# Reviewing a minibinder against a MEDS domain-containing protein

A phenylalanine on a helix marks the binding site of this MEDS domain-containing protein from Bacillaceae, with aromatic loops and charged side chains nearby. The starting binder is a helical miniprotein of 66 residues.

Target sequence: MQGQGIHVFYYSDKVEDYIQNAVSYIMAGIEQGEYILFLENERIFPMIQKELEKTLTPKQIESVHFINNFDFYFWNGNFYPETILSKFSDIVTPLIEKDNSVRTWGHVEWGSQEEFEETLEKFEIEVDQMLKDIKVISVCAYNAERVSDDLKDKLMRYHDYFMTDEDVRLVKQ

Starting binder: MSEETKRRIDAIFRKYLGLDVDIEELRDQDLDEARAIARRYYEQGPDRSDEAFDMYREIVAVLNAA

Here is the predicted structure of the unmutated complex.
Amino acid sequence: MQGQGIHVFYYSDKVEDYIQNAVSYIMAGIEQGEYILFLENERIFPMIQKELEKTLTPKQIESVHFINNFDFYFWNGNFYPETILSKFSDIVTPLIEKDNSVRTWGHVEWGSQEEFEETLEKFEIEVDQMLKDIKVISVCAYNAERVSDDLKDKLMRYHDYFMTDEDVRLVKQ
Amino acid sequence: MSEETKRRIDAIFRKYLGLDVDIEELRDQDLDEARAIARRYYEQGPDRSDEAFDMYREIVAVLNAA
């Protein structure tokens, strides 16, 4: 059951809790000496950065590598899992090869839900497979209001942990 | 970019952004500029996320067919 990496499904409900959980995740990564790849929109990320600046120095915050999630997930005009994983690998693989530890946080967004449920499932299966070969902690955050019960069940199957605003629990046994 | 392609992109922008938007500045687009426009719309608020992704996908489909 224990792979080389860790795959977390964050089913996020309240933006205030989301920000606090993101800040905690980043601070834990910095404390562990990790590089943090953070994929987020530019409405939320400034709020996270403001919270980090209350306790962290600019040098510590330099470990946080922010990329706009719209650009990352939809680079070529659609949500293409192969393209996304290639971009992810291009960023992460050089760091791992230099013996750096990496954690990632991706705020996953998409267009019409019915068009993307199969694509999102394929994406998360492929991320889960990649993490068997790469020691990375990866959070895939989803807005609960946009996740159907069917999509939620599918996402839970392809992650090691299920995270809510309040707790984290092991799913795969 | 052909006049037909420009008309189709203009129609997509009007569909998603409405008639009040100054589309003239949006028509002189390649893929990078189309993405930047959709990203700006996406960043206006969470209510715009589906529309921004759908608009960008439609624009890219037109550009790829040209």

All structures and outcomes here are predictions from modelled interfaces, not measurements. Each trial mutates the working design, the best binder so far, and its mutations carry forward only if they improve on it.

## Trial 1: p.Tyr42Phe/p.Glu43Pro/p.Arg57His

Binder Tyr42 hydrogen-bonds to target Asn69 and Glu109. Binder Glu43 forms a salt bridge with target Arg43 and hydrogen-bonds to the backbone there, while binder Arg57 rests on target Asn78.

The variant underperforms in silico, and the model cannot place it reliably. Phenylalanine lacks the bonding hydroxyl and proline may distort the second helix, but their effects cannot be separated.

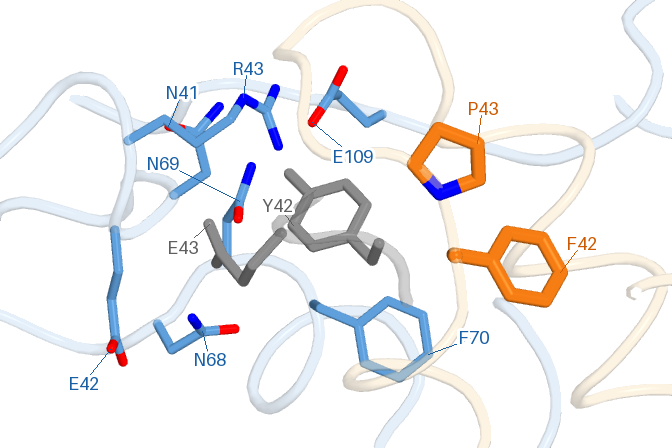
Mutations p.Glu43Pro/p.Tyr42Phe are overlaid on the earlier pose, with old side chains gray, new ones orange, and target residues, including Glu42, Arg43 and Glu109, blue. Only one of the repeated predictions is pictured each time, with dashes for its possible hydrogen bonds; the text follows the consensus of the predictions, so the two can differ.

## Trial 2: p.Gln29Arg/p.Tyr56Pro/p.Val60His

Binder Tyr56 lies against target Phe70, Phe74 and Gly77 and hydrogen-bonds to the target's Trp75 backbone. Binder Val60 also meets Gly77, whereas binder Gln29 has no lasting contact.

The result is a predicted loss, with no dependable pose. Proline is a plausible cause, since it removes an aromatic ring and interrupts the third helix's backbone hydrogen bonding.

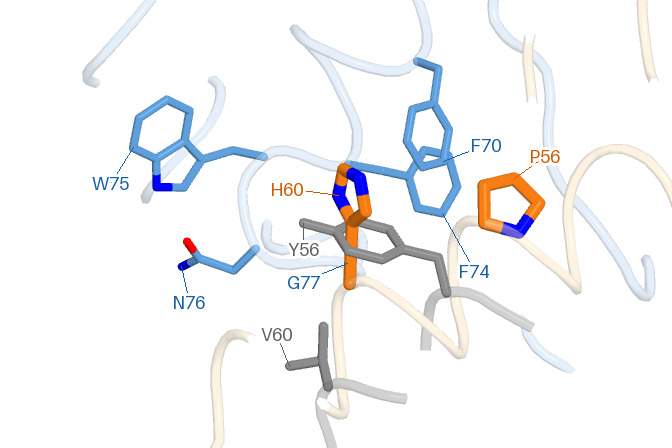
Mutations p.Tyr56Pro/p.Val60His appear with target Phe70, Phe74, Trp75 and Gly77.

## Trial 3: p.Tyr42Phe/p.Asp50Arg/p.Tyr56Pro

Both binder tyrosines that touch target Phe70 change, along with binder Asp50, which touches target Gly111 and pairs with target Arg146.

This combination scores below the working design, and its placement is uncertain. Arginine would face a like charge in Arg146, perhaps compounding the lost hydroxyl and the helix-breaking proline.

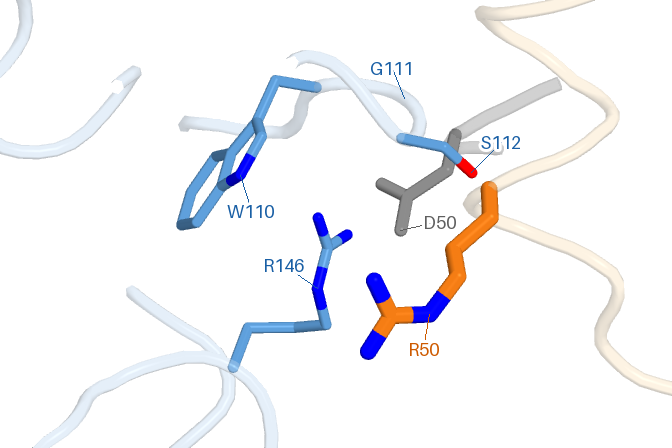
Mutation p.Asp50Arg is shown with target Trp110, Gly111, Ser112 and Arg146.

## Trial 4: p.Arg35Phe/p.Tyr42Leu/p.Tyr56Leu

Binder Arg35 forms a salt bridge with target Asp71 and a hydrogen bond to the target's Trp75 backbone. Like binder Tyr42 and Tyr56, it also contacts target Phe70.

By the model, the variant is less likely to bind, and no convincing complex emerges. All the replacements are hydrophobic, which suggests that nonpolar bulk cannot stand in for the original shapes and polar groups.

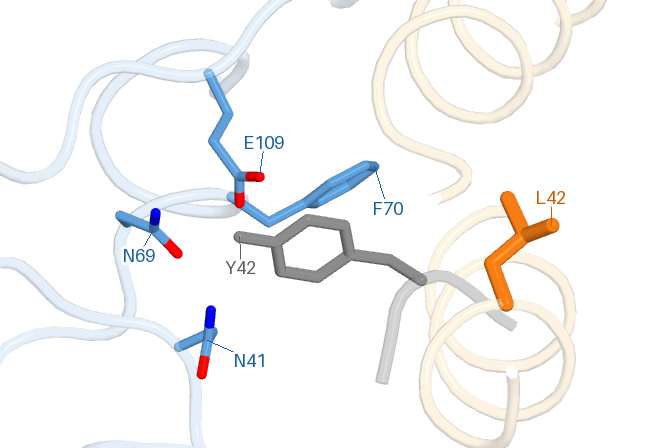
Mutation p.Tyr42Leu is overlaid on the earlier pose beside target Asn41, Asn69, Phe70 and Glu109.

## Trial 5: p.Asp50Arg/p.Ala52Gly/p.Arg57Gln

In the binder's third helix, Asp50 pairs with target Arg146, Ala52 grazes target Phe70, and Arg57 meets target Asn78.

Replacing them is computed to be unfavorable, and the new contacts cannot be trusted. Charge repulsion may again contribute, and glycine's flexibility could loosen the helix.

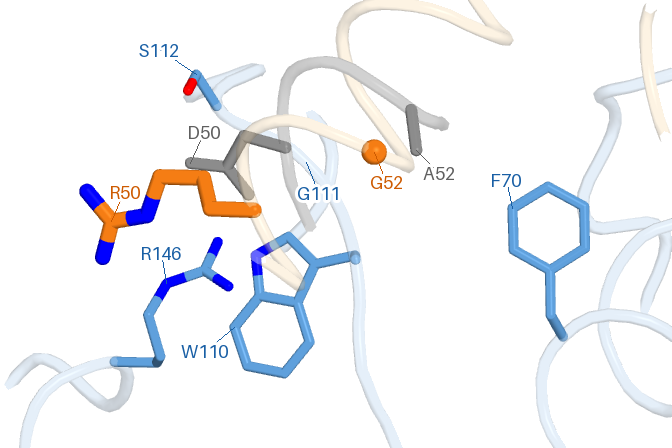
Mutations p.Asp50Arg/p.Ala52Gly appear with target Phe70, Gly111 and Arg146.

## Trial 6: p.Arg39Asn/p.Gly45Tyr/p.Tyr56Ile

Binder Arg39 lies along target Asn68 and Phe70 and forms a salt bridge with target Asp71. Binder Gly45 brushes target Arg43, and binder Tyr56 spans target Phe70 and Phe74.

The variant scores below the working design and finds no reliable orientation. Asparagine cannot keep the salt bridge, isoleucine lacks a flat ring, and tyrosine may fit the loop less easily than glycine; any of these could matter.

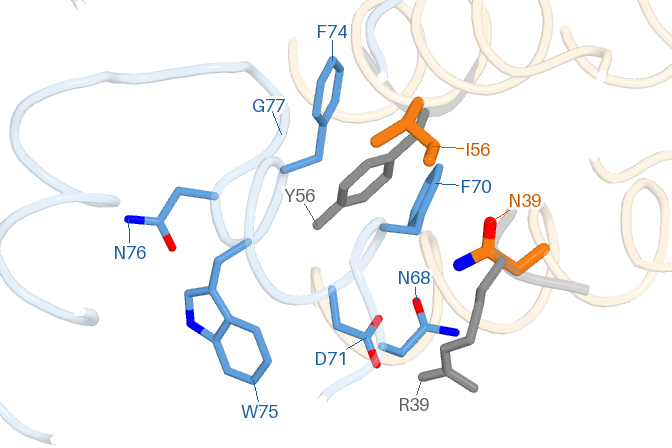
Mutations p.Arg39Asn/p.Tyr56Ile are superimposed on the earlier pose with target Asn68, Phe70, Asp71 and Phe74.

## Trial 7: p.Pro46Thr/p.Ser49Asp/p.Asp50Arg

Binder Pro46 rests on target Arg43, binder Ser49 skims target Glu109 and Arg146, and binder Asp50 pairs with the latter.

A predicted loss follows, with the pose unresolved. Every variant carrying binder Arg50 has underperformed, consistent with repulsion from Arg146, though none isolates it. The new Asp49 might also repel target Glu109.

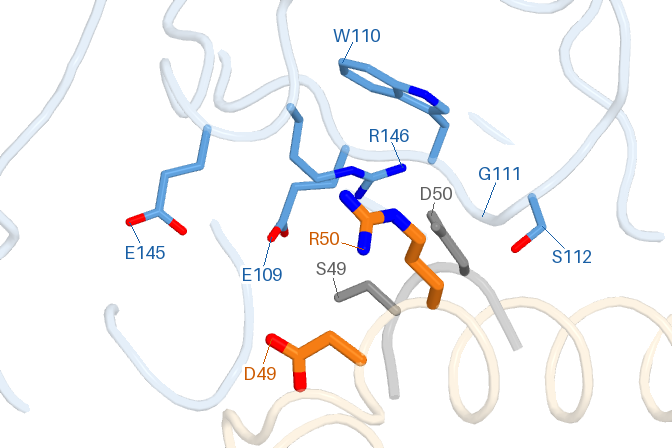
Mutations p.Asp50Arg/p.Ser49Asp are drawn with target Glu109, Glu145 and Arg146.

## Trial 8: p.Arg35His/p.Tyr42Thr/p.Phe53Val

Binder Phe53 reaches across target Phe70, Phe74, Glu109, Trp110 and Gly111. Binder Arg35 and Tyr42 also touch Phe70 and make polar bonds around it.

The set is computed to be unfavorable and yields no trustworthy interface. Each replacement is shorter, so the binder probably loses reach around Phe70. The branched threonine and valine also tend to suit helices poorly.

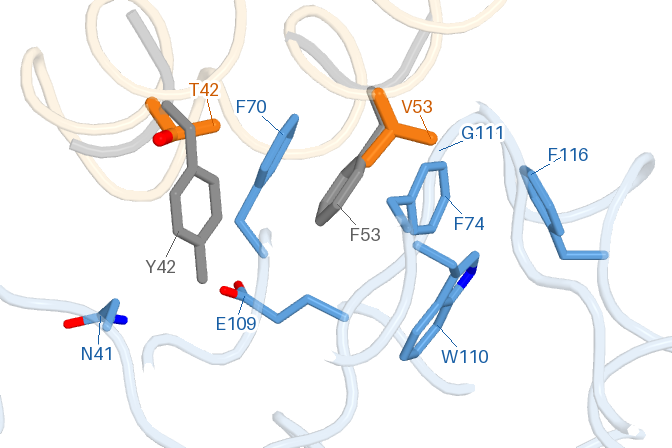
Mutations p.Phe53Val/p.Tyr42Thr are overlaid on the earlier pose with target Phe70, Phe74, Glu109 and Trp110.

## Trial 9: p.Glu43Asp/p.Asp50Tyr/p.Tyr56Phe

Binder Glu43 pairs with target Arg43 but sits near the like charge of target Glu42. Binder Asp50 pairs with target Arg146, and binder Tyr56 bonds to the target's Trp75 backbone.

This variant outperforms the working design in silico and replaces it. Asp43 loses the salt bridge but keeps hydrogen bonds to target Asn68 and the Glu42 backbone. Tyr50 lies against Arg146, while Phe56 gives up its hydrogen bond and contacts target Phe70, Trp75 and Gly77. Elsewhere, binder Tyr42 loses its bond to target Glu109.

An aromatic face can interact well with arginine, and exposed salt bridges are often worth little, so better packing may outweigh the lost polar bonds. No single mutation can take the credit.

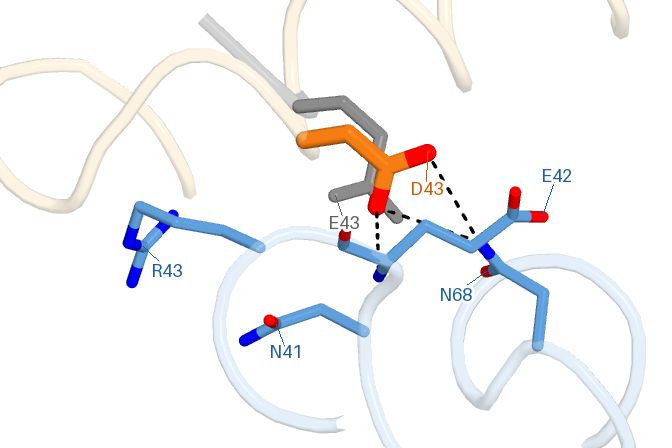
Mutation p.Glu43Asp is shown with target Asn41, Glu42, Arg43 and Asn68.

## Trial 10: p.Ile23Ala/p.Leu31Lys/p.Gln44Ser

Binder Ile23 and Leu31 make no persistent target contact, and binder Gln44 only grazes target Arg43.

The prediction is essentially unchanged, so the working design stays. Lys31 brushes target Asn76, and Ser44 still skims Arg43. Binder Asp54 and Arg57 gain contacts with target Ser112 and Gln113, respectively, while binder Val60 loses Asn76. These peripheral shifts may cancel or simply count for little.

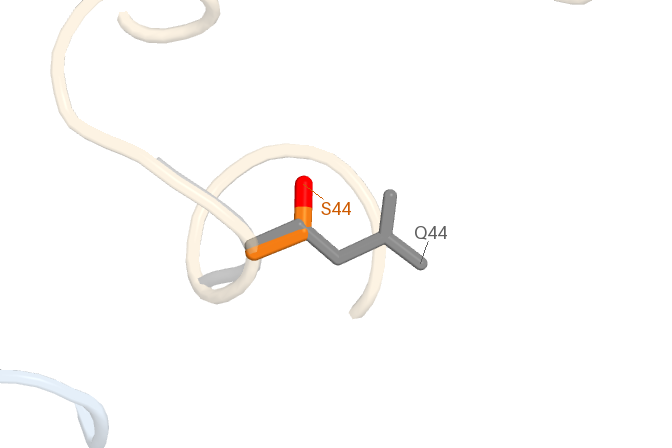
Mutation p.Gln44Ser appears with no target residue close enough to draw.

## Trial 11: p.Leu31Lys/p.Gln44Ser/p.Pro46Thr

The mutations at binder Leu31 and Gln44 return, joined by one at Pro46, a loop residue that now only brushes target Arg43.

Together they give a predicted gain and are carried forward. Lys31 hydrogen-bonds to target Asn76, Thr46 has no stable contact, and binder Tyr42 regains its bond to target Glu109. Threonine may let the loop settle differently, but this variant also keeps binder Ile23, so comparison with the previous trial does not isolate the cause.

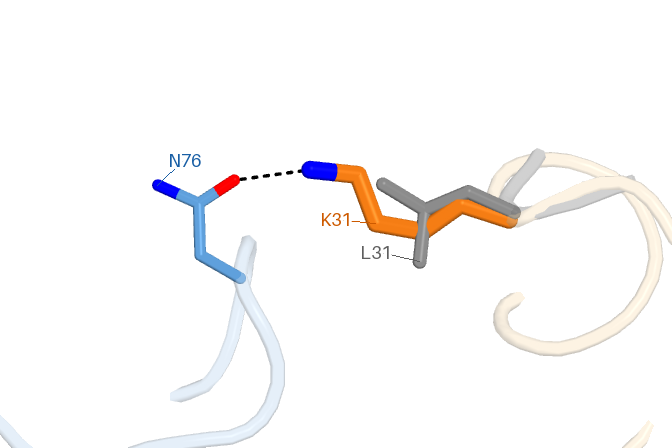
Mutation p.Leu31Lys is drawn beside target Asn76.

## Trial 12: p.Arg39Ala/p.Asp43Lys/p.Phe56His

Binder Arg39 pairs with target Asp71, binder Asp43 bonds to target Asn68 and the Glu42 backbone, and binder Phe56 covers target Phe70 and Gly77.

The predicted loss is large, and no credible pose remains. Alanine removes a salt bridge, and histidine makes the ring smaller and more polar. Lysine might attract Glu42, but its side chain cannot accept hydrogen bonds as aspartate does, and it could repel target Arg43.

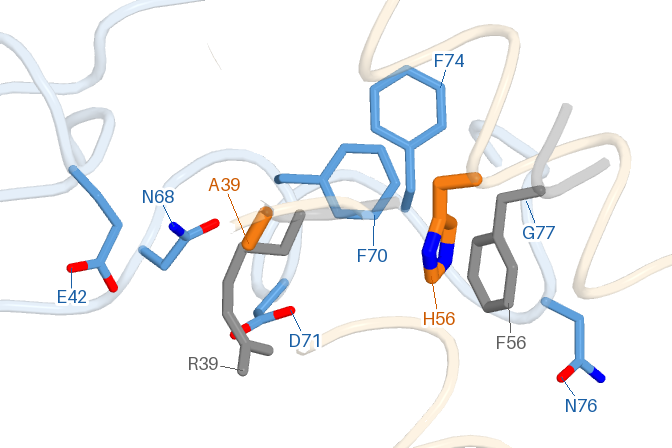
Mutations p.Phe56His/p.Arg39Ala appear with target Asn68, Phe70, Asp71 and Gly77.

## Trial 13: p.Ser44Ala/p.Phe53Arg/p.Phe56Ile

Binder Phe53 and Phe56 both press against target Phe70, while binder Ser44 makes only glancing contact with target Arg43.

The variant scores far below the working design and cannot be positioned with confidence. Losing both rings is the likeliest explanation, especially as arginine brings a charge into a largely aromatic patch.

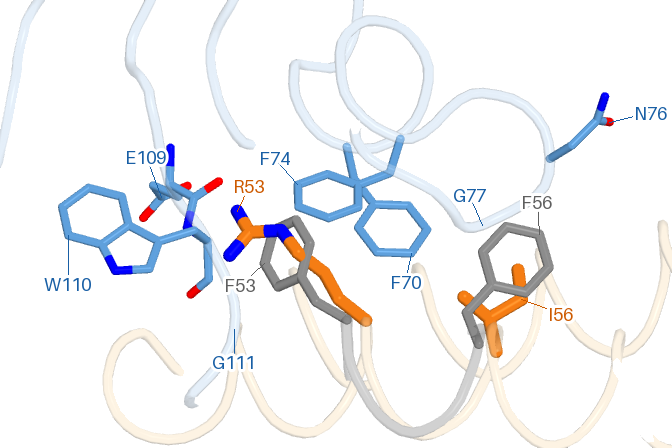
Mutations p.Phe53Arg/p.Phe56Ile are shown with target Phe70, Phe74, Glu109 and Trp110.

## Trial 14: p.Asp43Glu/p.Phe53Tyr/p.Phe56Tyr

Binder Asp43, beside target Glu42, and binder Phe56, on target Phe70 and Gly77, revert to their starting residues. Binder Phe53, which reaches from Phe70 to target Gly111, gains a hydroxyl.

In silico, the variant underperforms by a wide margin. Glu43 recovers its salt bridge with target Arg43, Tyr56 its bond to the target's Trp75 backbone, and binder Arg35 its pairing with target Asp71. Tyr53 loses Gly111 but keeps its other partners.

These contacts do not explain so large a drop. Burying the Tyr53 hydroxyl may be costly, and the reversions may undo part of the earlier gain.

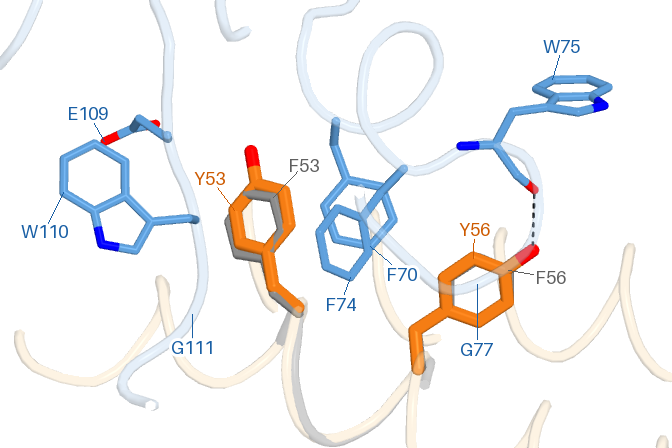
Mutations p.Phe53Tyr/p.Phe56Tyr appear with target Phe70, Phe74, Trp75 and Gly111.

## Trial 15: p.Lys6Arg/p.Arg7Glu/p.Leu17Pro/p.Val62Ile

In the binder, Lys6 and Arg7 lie in the first helix, Leu17 in a loop and Val62 in the third helix. None touches the target consistently.

The variant scores above the working design, and all its mutations are kept. The new residues make no lasting contact either. Binder Asp54 now meets target Ser112, and binder Phe56 meets target Asn76, which loses its hydrogen bond to binder Lys31. An indirect effect on the fold is possible, but the contacts offer no clear explanation.

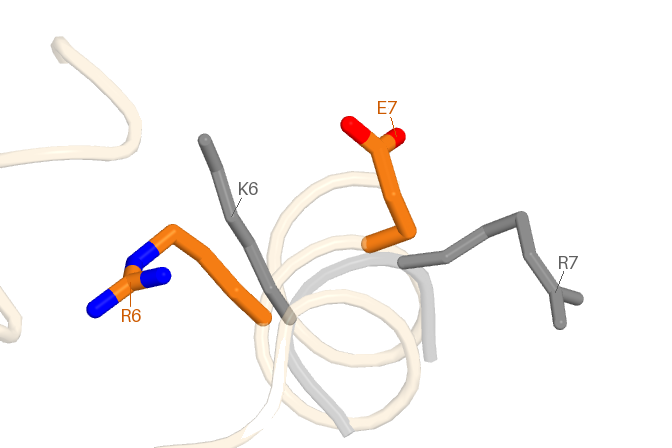
Mutations p.Lys6Arg/p.Arg7Glu are shown with no target residue near enough to draw.

## Trial 16: p.Lys31Ile/p.Arg35Glu/p.Phe53Ile

Binder Lys31 now has no steady partner. Binder Arg35 lies against target Phe70 and Trp75, bonding to the latter's backbone, and binder Phe53 links target Phe70 and Phe74 with the target's Glu109 to Gly111 loop.

The model finds this variant less likely to bind, and it is set aside. Ile31 grazes target Asn76, while Glu35 loses the arginine's contacts and approaches the like charge of target Asp71. Ile53 keeps Phe70 and Phe74 and adds target Gly77, but lets go of the Glu109 loop. Repulsion and reduced reach probably both contribute.

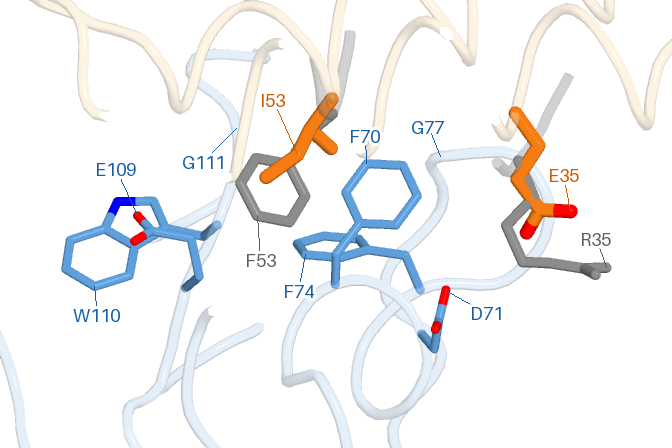
Mutations p.Phe53Ile/p.Arg35Glu are drawn with target Phe70, Asp71, Phe74 and Trp110.

## The resulting design

The best design comes from trial 15 and combines the mutations of trials 9, 11 and 15. In silico, it scores far above the starting binder, and its interface is confidently predicted.

Final binder: MSEETRERIDAIFRKYPGLDVDIEELRDQDKDEARAIARRYYDSGTDRSYEAFDMFREIVAILNAA

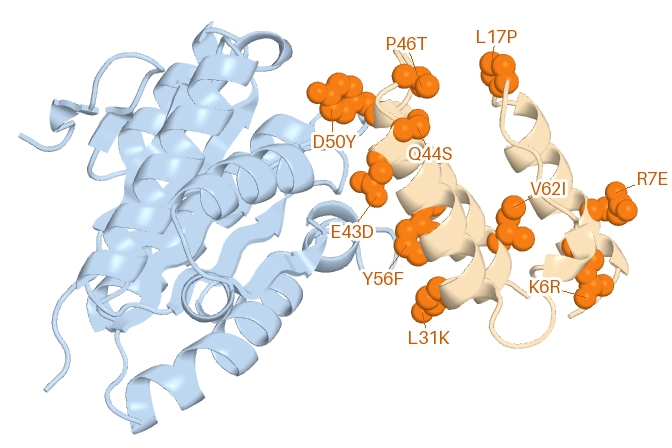
The final complex shows the target in pale blue and the binder in pale orange, with side chains that differ from the start as orange spheres.

## What this target wants from a binder

The predictions favor surrounding target Phe70 with binder rings at Tyr42, Phe53 and Phe56, alongside the small Ala38 and the long Arg35 and Arg39. Several also make polar bonds: Tyr42 to target Asn69 and Glu109, Arg35 to the target's Trp75 backbone, and Arg39 to target Asp71.

At the rim, the favored design has a short acid at binder position 43, bonding to target Asn68 and the Glu42 backbone. Its Tyr50 lies against target Arg146 and bonds to target Asn143, while its Asp54 bonds to target Ser112.

Because mutations always come in groups, lessons about single positions remain inferences. The predictions argue against proline in the contacting helices, aliphatic replacements for the central rings, polar groups at binder position 53, and like charges facing target Asp71 or Arg146. They appear to reward well-fitted aromatic packing more than extra salt bridges.